# Side-chain swaps in a minibinder against an S-protein homolog

The target is the S-protein homolog from Handroanthus impetiginosus.

Target sequence: MAHILKKSVLFFLLYQFFFLQPMAKKCFLTDRFEVHVLNALPPNSPPLFAHCASGDDDLGNRTLSYPNQEFHWSFCESILHNTFFFCTLSWGPKHTYLIAYKSGWNSKCPSFVCTFAAKTDGIYFSGEIPVALKKVINW

Starting binder sequence: DREEEQLIEALIRRLKKQNERLDEIMKEAEAMGSGDDNEEQFEELMKEMKEMKRENEEIIKALEEEL

The two are predicted to dock like this:
Amino acid sequence: MAHILKKSVLFFLLYQFFFLQPMAKKCFLTDRFEVHVLNALPPNSPPLFAHCASGDDDLGNRTLSYPNQEFHWSFCESILHNTFFFCTLSWGPKHTYLIAYKSGWNSKCPSFVCTFAAKTDGIYFSGEIPVALKKVINW
Amino acid sequence: DREEEQLIEALIRRLKKQNERLDEIMKEAEAMGSGDDNEEQFEELMKEMKEMKRENEEIIKALEEEL
Repeated sequence: MAHILKKSVLFFLLYQFFFLQPMAKKCFLTDRFEVHVLNALPPNSPPLFAHCASGDDDLGNRTLSYPNQEFHWSFCESILHNTFFFCTLSWGPKHTYLIAYKSGWNSKCPSFVCTFAAKTDGIYFSGEIPVALKKVINW
Repeated sequence: DREEEQLIEALIRRLKKQNERLDEIMKEAEAMGSGDDNEEQFEELMKEMKEMKRENEEIIKALEEEL
């Protein structure tokens, strides 16, 4: 069956499914991951600013003004193992850099959900549900 | 086949675009600089992006050999 299919049709289908896939409920041949960035700062804190992007997508500037406010996105892991997302986070005079996802992170996020929470002393992470935050980054 | 070559060329263009974006991200990070408490985080970010770039270049070379 695969030996009869023309190579160009096969490569086109792979390209559509692995590189240009929309934000879908299901992924073809790869896992779907979801990443959350959460404002876990106290009430009346300055806004949390976040800018997240991958090599393919710029998710834009996000402002999280209130406690427990969040944003999230989902994606399909690339079959080429070259998926990553990075974020810059700013809170008042503080800033940091964050790798929000990298290929191979099914070990760090066994639930397929990676959660980052900004707190007063740094960035906390959980790869499980229910969320169990541990500090990973200082401001 | 012409259709296969077009797909391979599109993949190469996408990977080159990813590398251009990685260069932009690295330039942005250098302009922000490292603070006292995030120097290790900065170096790790730079290392990861440089490695991703090298991996993309290896994939590009392999794809170019298929043309």

Every structure and binding outcome described here is computed, and none is measured.

## 1. L7I

L7I, in the binder's first helix, is predicted to be tolerated, with no gain, so the starting design remains the parent sequence. The leucine has no consistent partner on the target, and the isoleucine only grazes target F11, probably too lightly to matter.

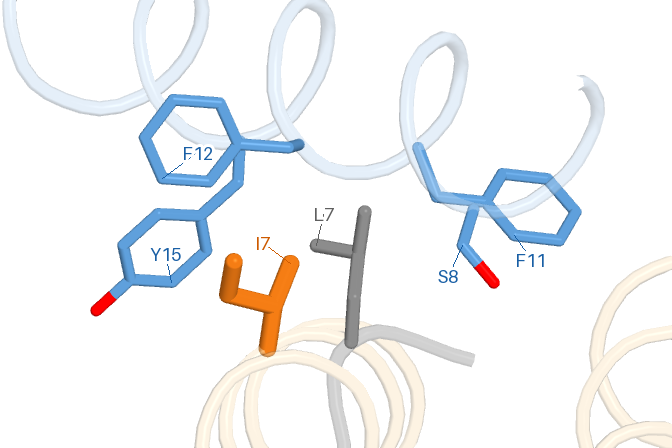
Binder swap L7I near target F11, F12 and Y15, with the old side chain in gray, the new one in orange and target residues in blue. Only one of the repeated predictions is pictured each time, with dashes for its possible hydrogen bonds; the description keeps to bonds found in a majority of the models.

## 2. R21H

R21H leaves computed binding about level and is not kept. Like the arginine, this first-helix histidine rests against target G55 and hydrogen bonds to its backbone. The binder shifts, bringing its L7, I8 and L11 against target L14, L10 and F17, respectively, while its L22 leaves target F84. These changes may offset one another.

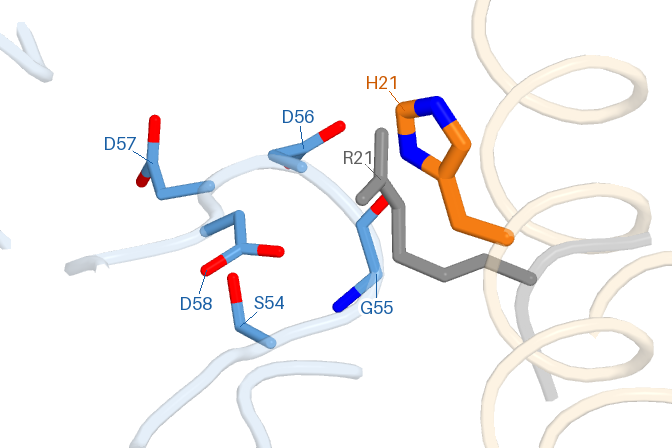
Binder swap R21H beside the target stretch from S54 to D58.

## 3. Q41A

The Q41A variant scores about the same as the parent sequence, which stays in place. The glutamine, in the second helix, lies against target I137. The alanine variant cannot be placed reliably on the target, so contacts do not explain the tolerance.

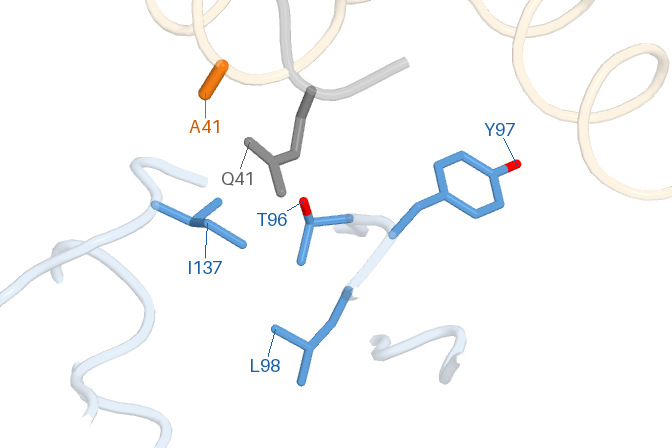
Binder swap Q41A with target T96, Y97, L98 and I137.

## 4. N38A

N38A is computed to be favorable and enters the parent sequence. In the binder's loop, the asparagine hydrogen bonds to the backbone of target H95, whereas the alanine nestles against target H95 and Y97. The binder also repositions, so that its A10 meets target F18 and its L11 meets target L14 and F17. The benefit may come from a methyl group fitting beside two rings, from the distant hydrophobic contacts, or from both.

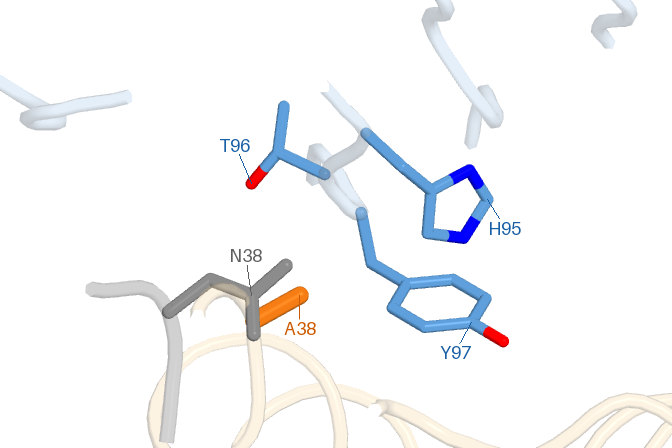
Binder swap N38A with target H95, T96 and Y97.

## 5. M32A

M32A is predicted to be neutral and is not carried forward. The methionine, late in the first helix, only brushes target H95 and Y97 in the parent sequence, and the alanine has no lasting contact. Binder Q18 also loses its packing against target D56, as does binder I59 against target L80, without evident cost.

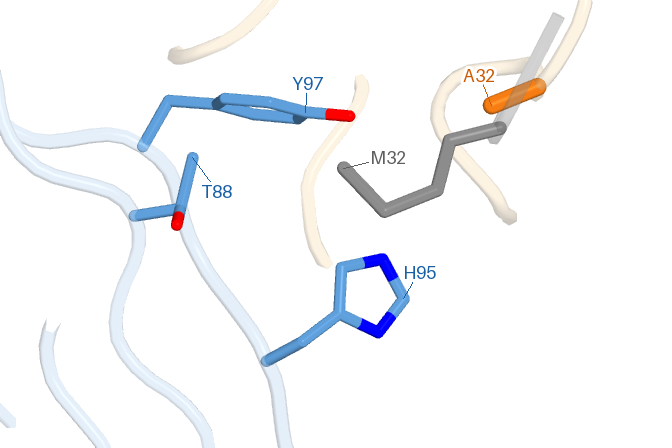
Binder swap M32A near target T88, H95 and Y97.

## 6. M49F

Computed binding goes down with M49F, and the methionine stays. It reaches from the second helix to target F84, while the variant has no dependable modelled arrangement. A rigid ring may fit this aromatic surface less easily than a flexible chain, even though both are hydrophobic.

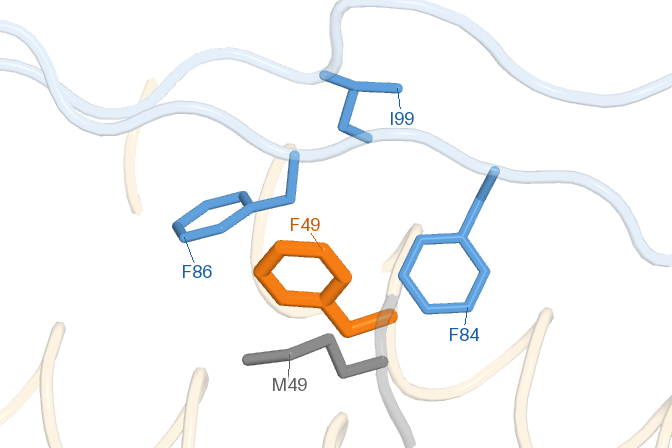
Binder swap M49F with target F84, F86 and I99.

## 7. R14Q/Q41A

R14Q/Q41A scores below the parent sequence and is dropped. In the first helix, R14 forms a salt bridge with target D56 and leans on target F17, but the uncharged glutamine only skims D56. Alanine at binder position 41 keeps target I137 and loses target Y97. Packing also disappears between binder L11 and target L14, and between binder Q18 and target D56. The lost salt bridge is a plausible cause, since Q41A alone is tolerated, though that result comes from an earlier parent sequence.

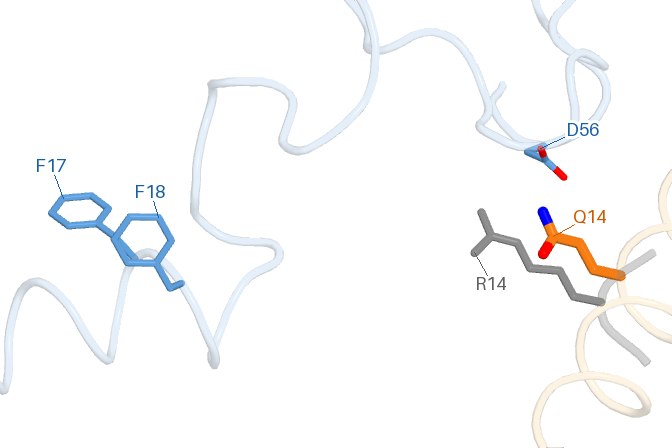
Binder swap R14Q with target F17, F18 and D56.

## 8. Q18R/G33S

Q18R/G33S is computed to be unfavorable, so the parent sequence stands. Q18, in the first helix, touches and hydrogen bonds to target D56, and the backbone of binder loop residue G33 hydrogen bonds to target Y97. The variant's placement is uncertain. Arginine may be too long despite its complementary charge, or serine may restrict a loop shape that glycine allows; the two effects cannot be separated.

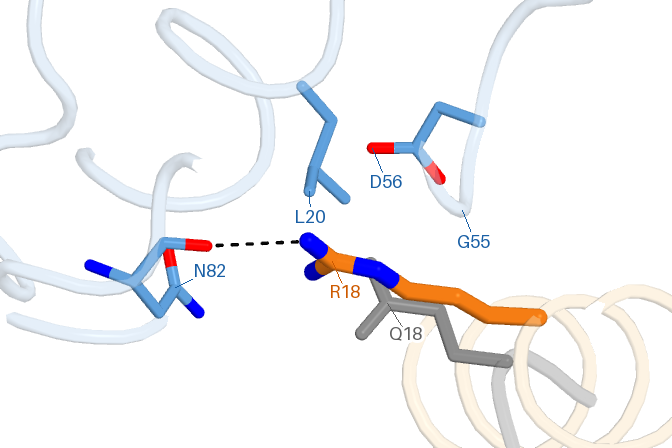
Binder swap Q18R with target G55, D56 and N82.

## 9. L11M/A38H

The pair L11M/A38H is predicted to be damaging and is set aside. Binder L11 sits in the first helix among hydrophobic target residues L14, F17, F18 and L80, while binder A38 adjoins target H95 and Y97. No trustworthy complex emerges for the variant. Histidine could crowd the loop, or methionine could fill the hydrophobic cluster less well.

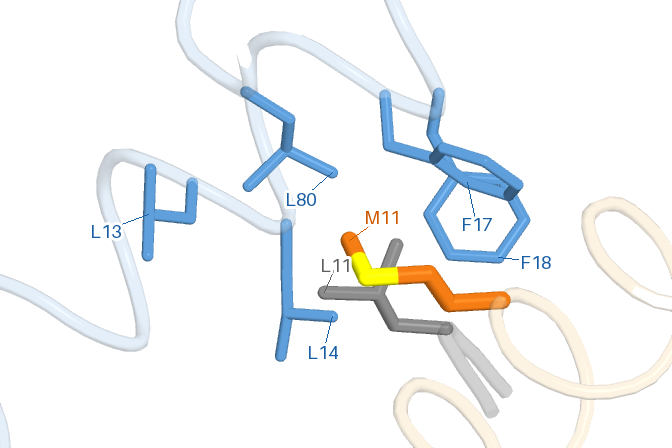
Binder swap L11M among target L14, F17, F18 and L80.

## 10. E48I

With E48I, computed binding goes down sharply, and the swap is discarded. This second-helix glutamate lies along target F84, I99 and K102 and forms a salt bridge with the lysine. Isoleucine offers nonpolar surface but cannot pair with that charge. This is a likely reason for the drop, although the variant's geometry is unresolved.

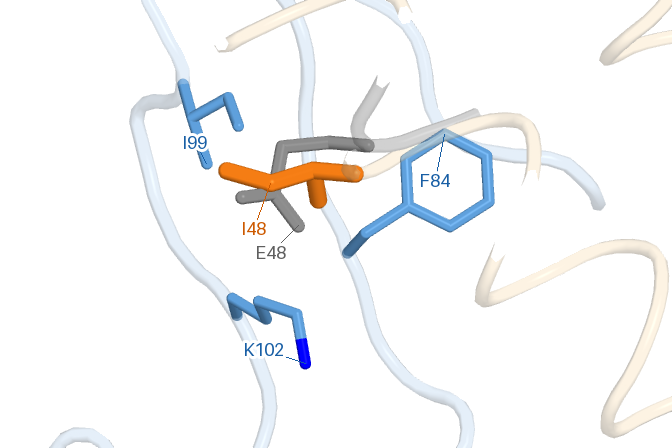
Binder swap E48I with target F84, I99 and K102.

## 11. D37E

D37E is predicted to be tolerated, without an advantage that would change the parent sequence. The aspartate in the binder's loop makes glancing contact with target P93, K94 and H95, and the longer glutamate reaches target W139 instead. The charge is preserved, and the new contact seems to add little.

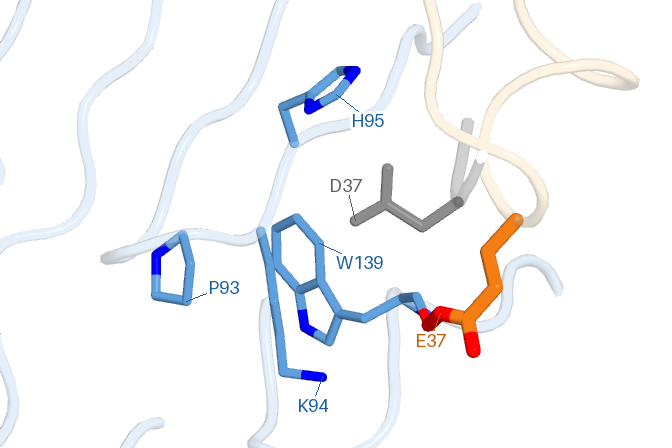
Binder swap D37E near target P93, K94, H95 and W139.

## 12. L15F/Q18M

L15F/Q18M scores far below the parent sequence and is not kept. In the first helix, L15 only just reaches target N82, while Q18 hydrogen bonds to target D56. Methionine cannot donate that bond, and phenylalanine adds bulk one helical turn away. With no reliable structure for the variant, either could be responsible, though both variants that replace binder Q18 lose ground.

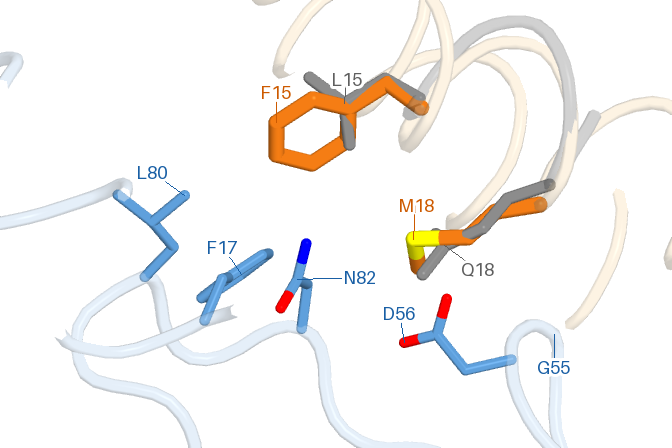
Binder swaps L15F/Q18M with target F17, G55, D56, L80 and N82.

## 13. N56L

N56L is computed to be unfavorable, and the asparagine is retained. From the second helix, it hydrogen bonds to target N82. Leucine is similar in size but has no polar group, which suggests that the bond matters. How the variant would sit on the target remains unclear.

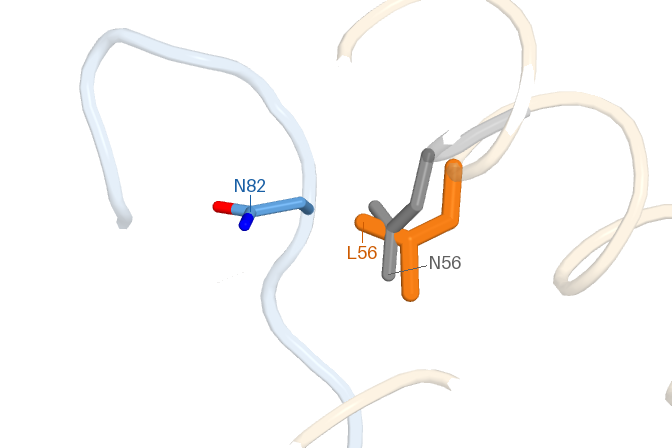
Binder swap N56L beside target N82.

## 14. L15I

Computed binding is essentially unchanged by L15I, so the leucine stays. A faint contact with target N82 gives way to a faint one with target L80. This binder position appears peripheral enough to accept another aliphatic side chain of the same size.

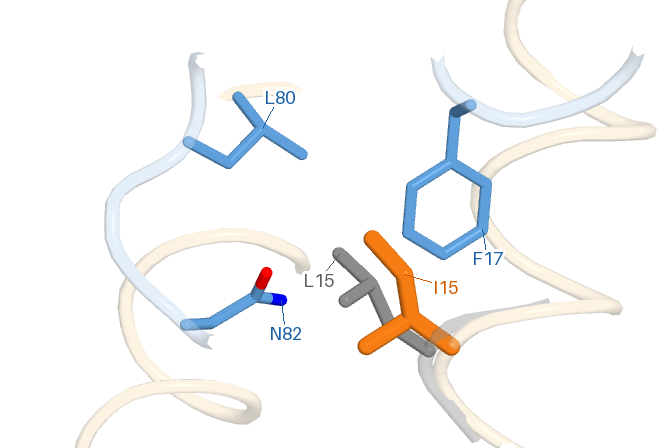
Binder swap L15I near target F17, L80 and N82.

## 15. L22Y

L22Y is predicted to be strongly advantageous and joins the parent sequence. The first-helix leucine has no persistent target contact at this stage, whereas the tyrosine spans target G55 and F84. Binder M49 gains contact with target F86, and binder G33 loses its backbone hydrogen bond to target Y97. The larger ring probably fills space between a target loop and strand that leucine leaves open.

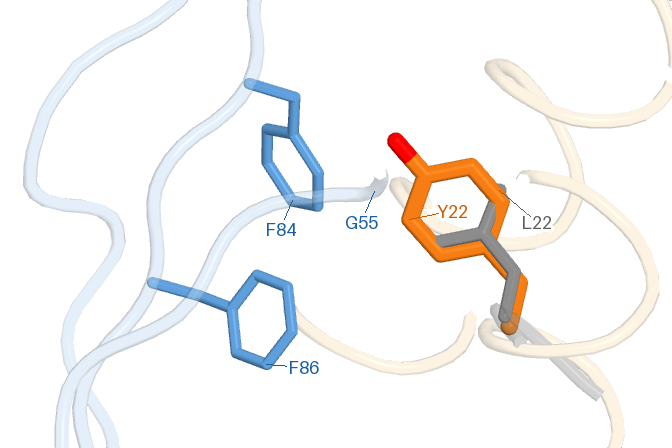
Binder swap L22Y with target G55, F84 and F86.

## 16. I25S/M52I

Computed binding goes up with I25S/M52I, and both swaps are kept. In the first helix, serine preserves the contact with target F86. In the second, isoleucine stays against target N82 but gives up the methionine's contact with target F84.

Binder Y22 now hydrogen bonds to the backbone of target G55 and reaches target F86, and binder Q18 gains a hydrogen bond to target N82. Binder R21 loses one to the backbone of target S54. The smaller serine and shorter isoleucine may let the tyrosine settle closer, but neither swap can be credited alone.

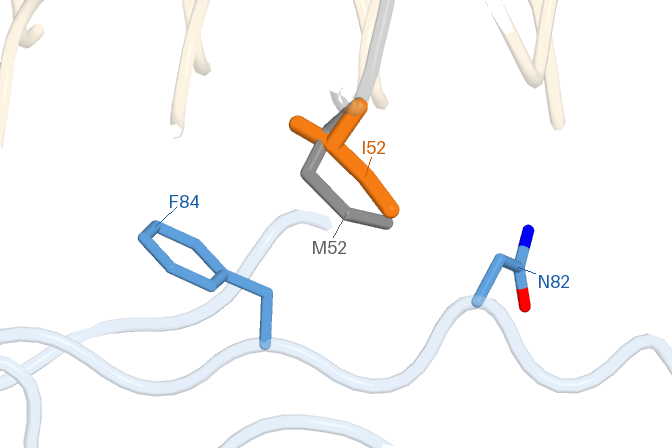
Binder swap M52I with target N82 and F84.

## The final design and what the target wants

The best design carries L22Y/I25S/N38A/M52I. It scores far above the starting sequence, and its interface is predicted with confidence.

Final binder sequence: DREEEQLIEALIRRLKKQNERYDESMKEAEAMGSGDDAEEQFEELMKEMKEIKRENEEIIKALEEEL

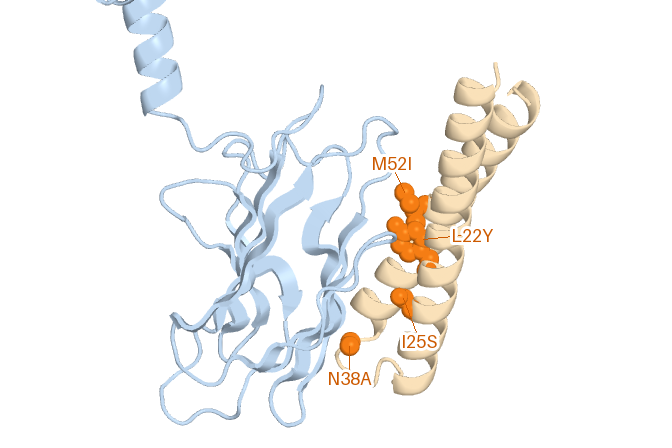
The whole final complex, with the target in pale blue, the binder in pale orange and side chains that differ from the start as orange spheres.

The predictions favor covering the target's aromatic strand residues F84, F86 and Y97 with well-fitted side chains. The clearest gain comes from tyrosine at binder position 22, which in the final model meets both phenylalanines and hydrogen bonds to the backbone of target G55. Binder F42 and L45 also cover this surface, though neither is varied. Flexible methionine is preferred to phenylalanine at binder position 49, a small alanine suits position 38, and serine at 25 with isoleucine at 52 is favored as a pair.

Around that patch, the predictions favor matched polar partners: binder E48 with target K102, binder N56 with target N82 and, on the less direct evidence of paired swaps, binder R14 and Q18 with target D56. They argue against making positions 48 and 56 hydrophobic and, more tentatively, against replacing binder R14 or Q18 or adding bulk at 15 or 38. The single swaps tried at binder positions 7, 15, 21, 32, 37 and 41 leave predicted binding about where it is.